User: The target is a Leptospira response regulator receiver domain protein: MEKLKSDVSIHLGIFDFNMPGLSGINLIRETKKIIKNPKFKLLVLSVEDKPEIISNALFNGADAWMIKPFNNEQLIKQVTELFGSDASL

The starting nanobody, numbered sequentially along its chain, is: QVQLVQSGGGLVQAGGSLRLSCAASVRGASVVLLGWYRQAPGKQRELVADIDDDMIPYYADSGKGRFTISRDNAKNTVYLQMNRLKPEDTAVYYCHALVKNGIYEIAWGQGTQVTVSS

Folding the sequences together gives this model.
């Protein structure tokens, strides 16, 4: 029990932004500074679809961006694929 | 999945010109933006220019008026014509693509060195 608790690490963060302006970009950067796990992935969920906003977020540390709306099956599939090419756990 | 293959670059005298190319090979994805970032020694990577699939370009201030970006959507290839080059343009230039396949992700090219001698 204690050994299993000590092996838990954070591999996924999910940010749900309706309009991730400048403060949202800063939060993305700060999250990547705090979480040192190189396997950690940051997924942004948003209604925002402007390419320049999405590109800026990915450049600043987000690993993927998913546009709302979506169902649970779509979300699970995309999260799984986000780890798929590097998911040697 | 997207792969970006760059060509062009090299050594040029100040005032000269270079043309960069980047071909995107896509499978099951659409390429929303194509363009370039650059990284000079000791500096952070910065946007130079990009162009969307409607052929609408965006230029960062550093190359505005000297650089021209264009895109061939049939070939998923983007071109950057760089004129009146300055030593300050010396950097590794990275092709980038914003790709959509269920989610949005960025893909990067391998990088190409541009060196502008005074």

Model: All structures and outcomes here are computed predictions, with no experiment behind them.

User: Is Glu105 to Arg, in the binder's CDR3, likely to strengthen binding?

Model: Yes, likely. Glu105 rests against the target's Ala64, whereas Arg reaches Leu82 and hydrogen bonds to Ser85. Its long stem and polar tip seem to suit this meeting of helix and tail. This variant becomes the running best.

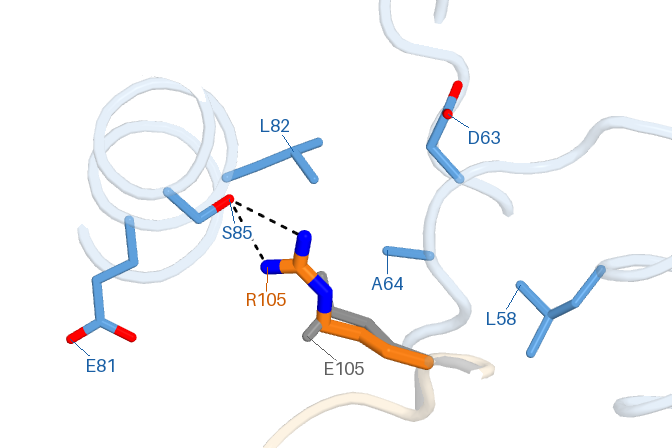
Glu105 to Arg near the target's Ala64, Leu82 and Ser85, with the old side chain gray, the new one orange and target residues blue. These views use one predicted model apiece and draw its polar contacts as dashes; a bond that most other predictions lack is treated as absent in the text.

User: How does Arg105 to Gly alter the way the binder recognises the target?

Model: Predicted recognition worsens. With no side chain, Gly gives up the Leu82 contact and the Ser85 hydrogen bond, and only grazes the target's Leu58 and Asp63. Arg stays.

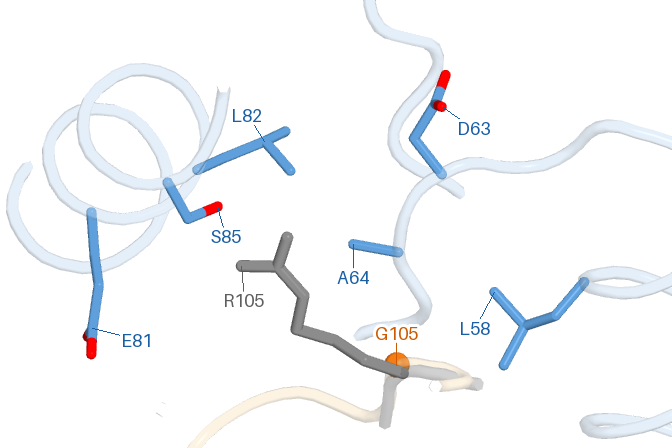
Arg105 to Gly, with the target's Leu58, Asp63, Leu82 and Ser85.

User: Would Leu98 to Lys, also in CDR3, be a step backward?

Model: Yes, predicted binding worsens sharply. Leu98 lies against Pro51, Ile54 and Ser55 on a target helix, and with Lys the binder has no reliable placement. Burying a charge on this largely nonpolar patch is probably costly. Leu stays.

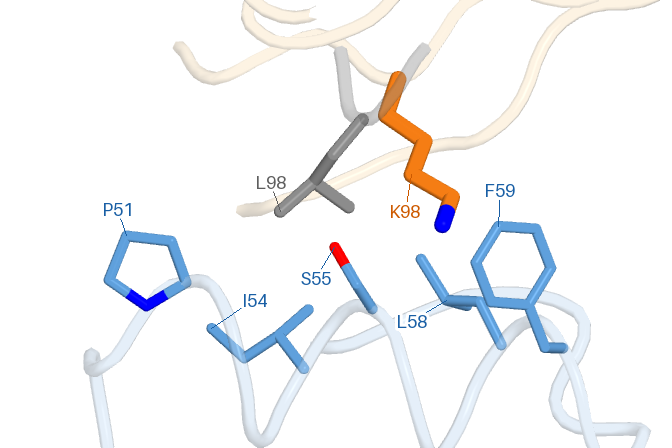
Leu98 to Lys, with the target's Pro51, Ile54 and Ser55.

User: Is Leu98 to Arg deleterious to binding?

Model: Yes, severely so in the prediction. Again the snug fit against that helix gives way to an uncertain complex. Both long, positive side chains fare badly, suggesting that the site needs a hydrophobic one, and Leu is kept.

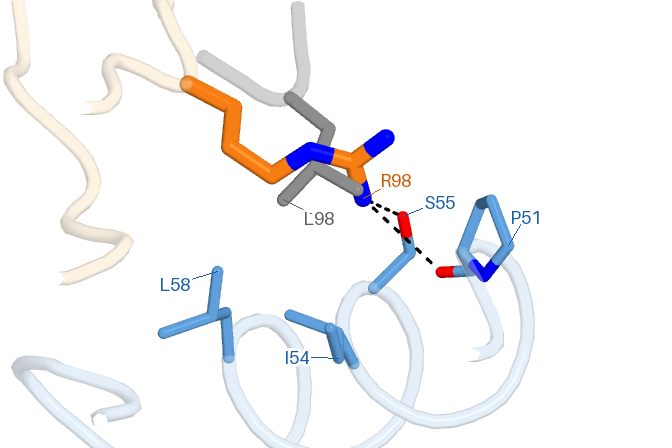
Leu98 to Arg, with the target's Pro51, Ile54 and Leu58.

User: Are Tyr104 to Thr, Arg105 to Lys and Ile106 to Thr together likely to strengthen binding?

Model: No, they are probably neutral. Thr104 loses Tyr's contact with the target's Ile67 but keeps Ile54, Trp65 and the backbone hydrogen bond to Trp65. Lys105 settles on Ala64 instead of Leu82 and Ser85, Thr106 still meets Leu58, and the binder's Val32 leaves Pro51. The preserved backbone pairing may explain the tolerance. The running best is unchanged.

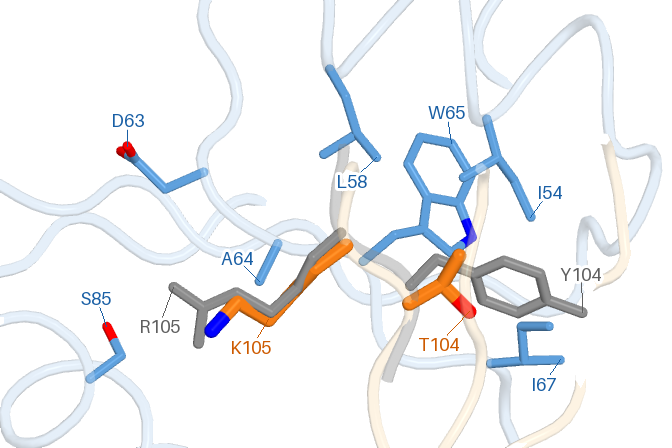
Tyr104 to Thr and Arg105 to Lys, with the target's Ile54, Ala64, Trp65 and Ile67.

User: How does Ile103 to Leu, in CDR3, alter recognition?

Model: Predicted recognition improves. Ile touches the target's Met66 and Gln78. Leu keeps these, adds Ala64 and Leu82, and forms a hydrogen bond from its backbone to Gln78. Branching farther from the backbone may let it sit better between the target's strand and helix. This is the new running best.

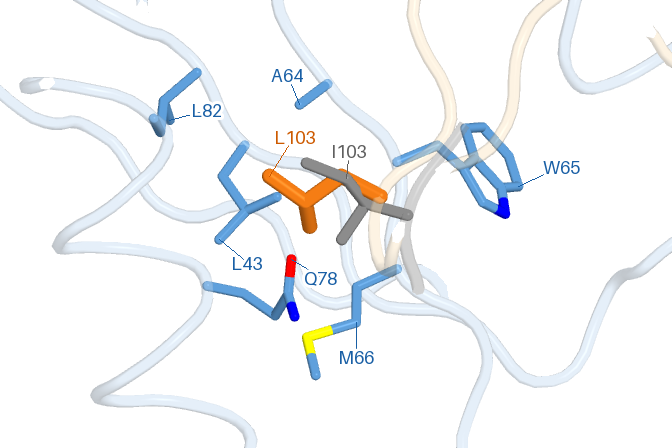
Ile103 to Leu, with the target's Ala64, Met66, Gln78 and Leu82.

User: Would Val32 to Met, in CDR1, be a step backward?

Model: No, the prediction is more like standing still. Met loses Val's contact with the target's Pro51, while the binder's Ile106 picks up Phe59. The Val32 contact may be dispensable, but with no gain, Val remains.

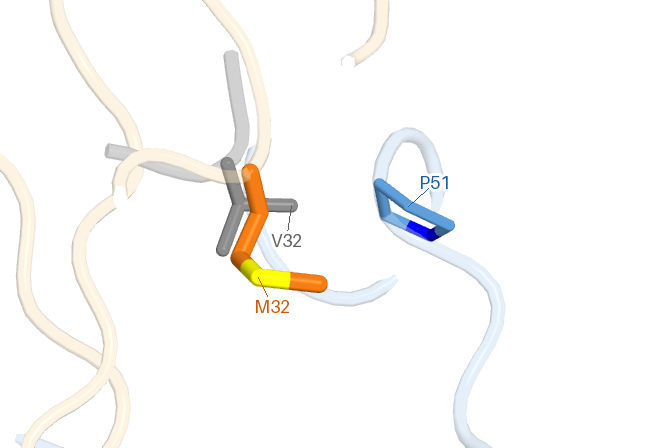
Val32 to Met, with the target's Pro51.

User: Are Gly102 to Asp, Leu103 to Phe and Tyr104 to Val deleterious to binding?

Model: Yes, they are predicted to be highly deleterious. Gly102 skims the target's Met66 and Gln78, while Leu103 and Tyr104 grip the strand around Trp65. The variant has no dependable binding position. Crowding by Phe or the new charge could contribute, but no edit can be singled out, and none is kept.

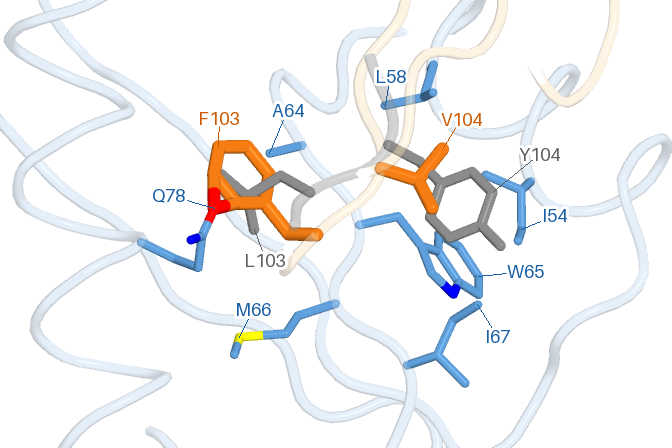
Leu103 to Phe and Tyr104 to Val, with the target's Ile54, Trp65, Met66 and Gln78.

User: Is Gly102 to Ser alone likely to strengthen binding?

Model: No, it probably weakens it. Ser presses against the target's Gln78 and hydrogen bonds to it, but the binder's Leu103 loses its own backbone bond to that residue. The new bond may merely displace the old, or the loop may need glycine's flexibility. Gly stays.

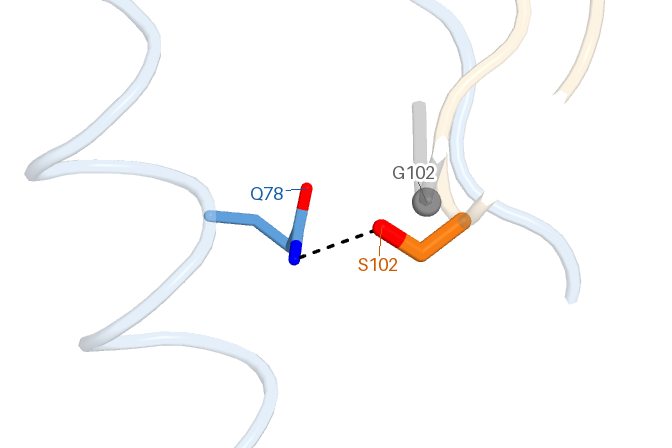
Gly102 to Ser, with the target's Gln78.

User: How does Ala29 to Phe, in CDR1, alter recognition?

Model: Recognition is predicted to improve. Ala makes no lasting contact, but Phe reaches Leu89, the target's last residue. The binder's Val2 and Arg105 also close on Leu89, although Leu103's bond to Gln78 is lost. The ring appears to complete a hydrophobic cradle for the tail. This variant becomes the running best.

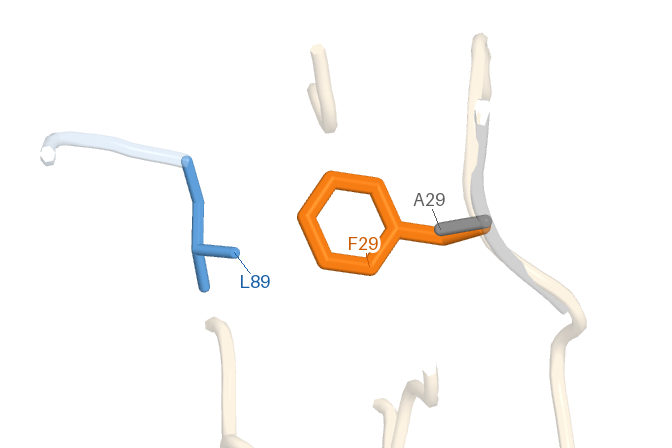
Ala29 to Phe, with the target's Leu89.

User: Would Leu103 to Val, Tyr104 to Asn and Ile106 to Tyr be a step backward?

Model: Yes, a large one for predicted binding. The original residues cover the target's strand from Ala64 to Ile67, along with Ile54, Leu58 and Gln78. With the edits, no trustworthy arrangement emerges. Shrinking the first two while enlarging the third may spoil the fit, though their effects cannot be separated. All are dropped.

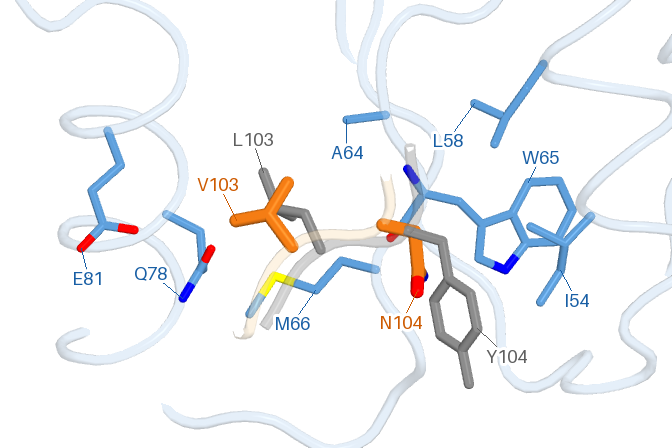
Tyr104 to Asn and Leu103 to Val, overlaid on the earlier design's pose, with the target's Ile54, Trp65, Met66 and Gln78.

User: Is Arg105 to Ile deleterious to binding?

Model: Yes, it is expected to be. In the running best, Arg contacts the target's Ala64 and Leu89 and hydrogen bonds to the backbone of Ala87. Ile keeps only Ala64, and the binder's Val2 and Phe29 lose Leu89 too. Arg seems to help hold the tail in place, and it stays.

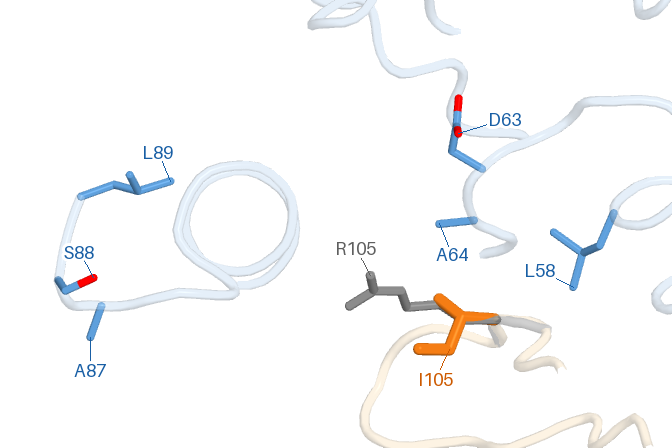
Arg105 to Ile, with the target's Ala64, Ala87 and Leu89.

User: Are Val32 to Asp, Val99 to Tyr and Ala107 to Trp likely to strengthen binding?

Model: No, they probably weaken it greatly. Val32 meets the target's Pro51, while in CDR3 Val99 rests on Leu89 and Ala107 brushes it. None of the replacements holds a contact. The binder's Val2 and Phe29 also lose Leu89 and Leu98 loses Ser55, though Leu103 regains its Gln78 bond. The large rings may crowd out the tail, but Asp could share the blame. None is kept.

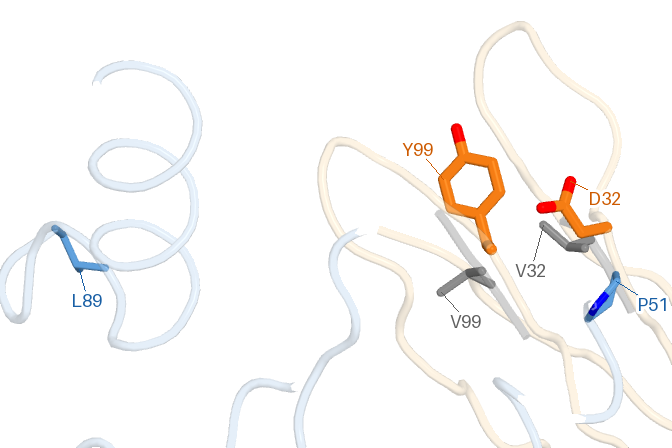
Val32 to Asp and Val99 to Tyr, with the target's Pro51 and Leu89.

User: How do Asp52 to Thr in CDR2, with Lys100 to Val and Asn101 to Arg in CDR3, alter recognition?

Model: Modelled recognition improves. Thr52 reaches the target's Pro51, which Asp did not, and position 100 has no stable contact either way. Asn101 skims Gln78, while Arg also comes near Glu81 and Asp86. The binder's Leu103 recovers its Gln78 bond, and Leu98 loses Ser55. Thr's small, uncharged side chain may suit proline, and Arg may complement the acidic residues, but credit belongs to the set. All three enter the running best.

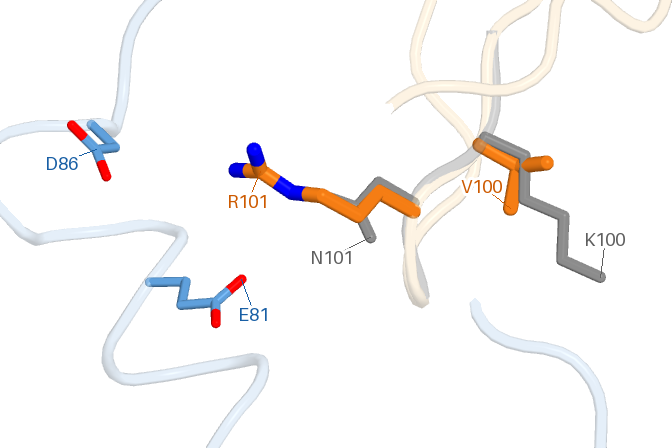
Asn101 to Arg and Lys100 to Val, with the target's Glu81 and Asp86.

User: Would Arg105 to Asn be a step backward?

Model: Yes, predicted binding worsens. Arg spans the target's Ala64, Leu82 and Leu89 and bonds to Ala87, whereas Asn just brushes Leu58, Asp63 and Ala64. The binder's Val2 and Val99 lose Leu89, though Ile106 gains Ser55. Polarity without reach seems insufficient, so Arg remains.

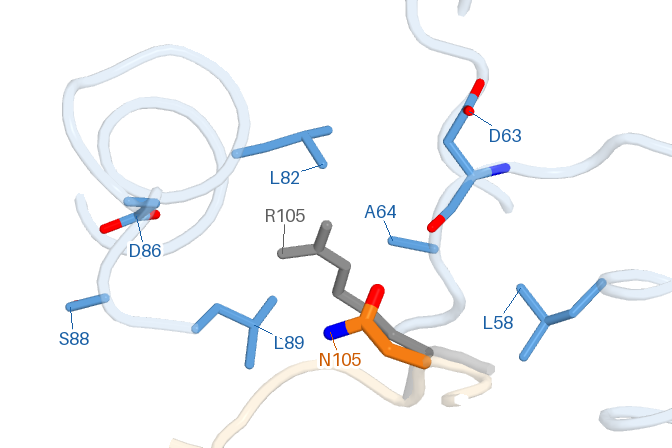
Arg105 to Asn, with the target's Asp63, Ala64, Leu82 and Leu89.

User: Are Phe29 to Leu, Leu33 to Asn and Ala107 to Arg deleterious to binding?

Model: Yes, according to the prediction. Leu29 loses Phe's contact with the target's Leu89. Position 33, in CDR1, already marginal, now grazes Pro51 without Ser55. Arg107 lies against Leu89 and hydrogen bonds to its backbone, yet the binder's Val2 and Val99 let go of it. The new bond may not repay the lost cradle. These edits are dropped.

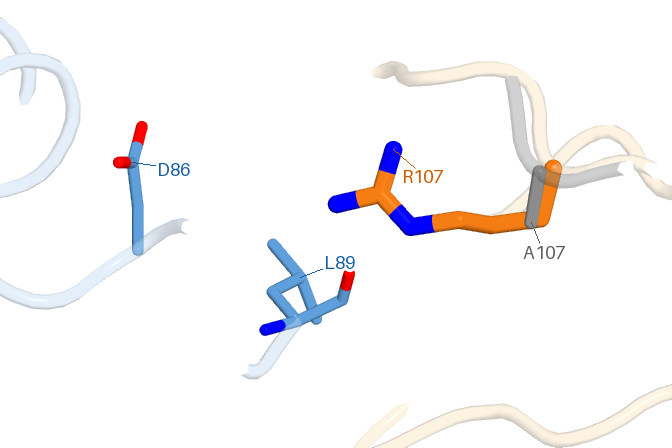
Ala107 to Arg, with the target's Asp86 and Leu89.

User: Are Gly102 to Thr, Leu103 to Asn and Ile106 to Met likely to strengthen binding?

Model: No, they probably weaken it markedly. Unlike Gly, Thr102 hydrogen bonds to the target's Glu81 and, through its backbone, Gln78. Met106 keeps Leu58 and adds Ser55. Asn103 retains Ala64 and Gln78 but loses Met66, Leu82 and the backbone bond. A polar amide in that hydrophobic slot is a plausible cost, though it is not tested alone. The running best stands.

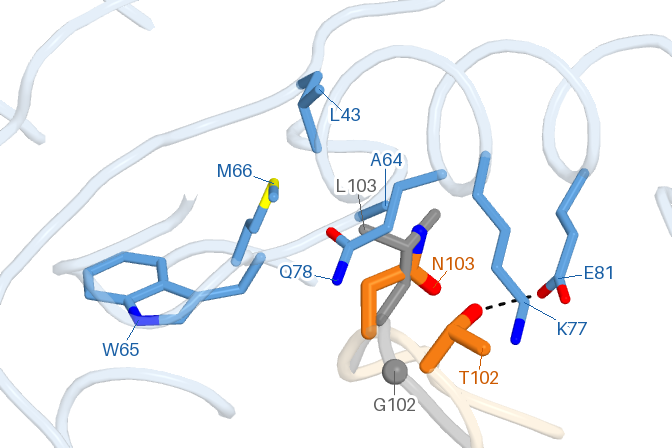
Leu103 to Asn and Gly102 to Thr, with the target's Ala64, Met66, Gln78 and Glu81.

User: Which design is best overall?

Model: It carries Ala29 to Phe, Asp52 to Thr, Lys100 to Val, Asn101 to Arg, Ile103 to Leu and Glu105 to Arg. Its interface is confidently modelled and predicted to be far better than the starting one.

Its sequence is: QVQLVQSGGGLVQAGGSLRLSCAASVRGFSVVLLGWYRQAPGKQRELVADITDDMIPYYADSGKGRFTISRDNAKNTVYLQMNRLKPEDTAVYYCHALVVRGLYRIAWGQGTQVTVSS

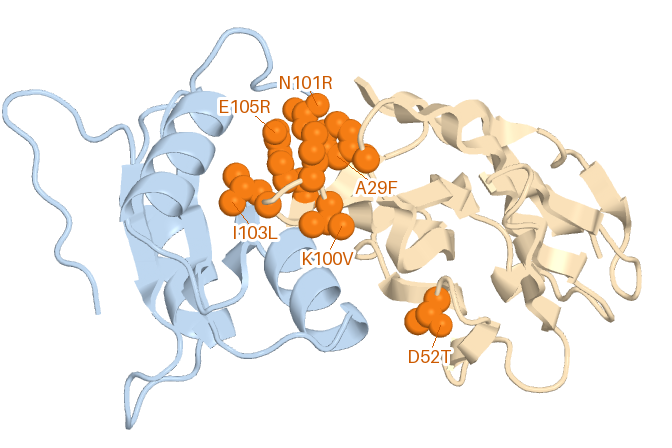
The final complex, with the target pale blue, the binder pale orange and side chains that differ from the start as orange spheres.

User: What does this target want from a binder?

Model: The predictions favor a largely hydrophobic interface led by CDR3. The binder's Leu98 covers the target's Pro51 and Ile54, Leu103 fits among Ala64, Met66, Gln78 and Leu82, and Tyr104 pairs its backbone with Trp65. The binder's Ile106 covers Leu58, and its framework Tyr37, Arg45 and Trp108 meet Phe59. Thr is tolerated at 104 and 106 in one combination.

For the target's tail, they favor long, hydrogen-bonding Arg at binder position 105 and aromatic Phe at 29, which join Val2 and Val99 around Leu89. Thr52, Val100 and Arg101 are favored as a set.

They argue against positive charge at binder position 98, shorter side chains at 105 and replacing Gly102. Combinations that replace Leu103 or put large rings at 99 and 107 also fare poorly, and a new hydrogen bond is no assurance of a better predicted interface when existing contacts are lost.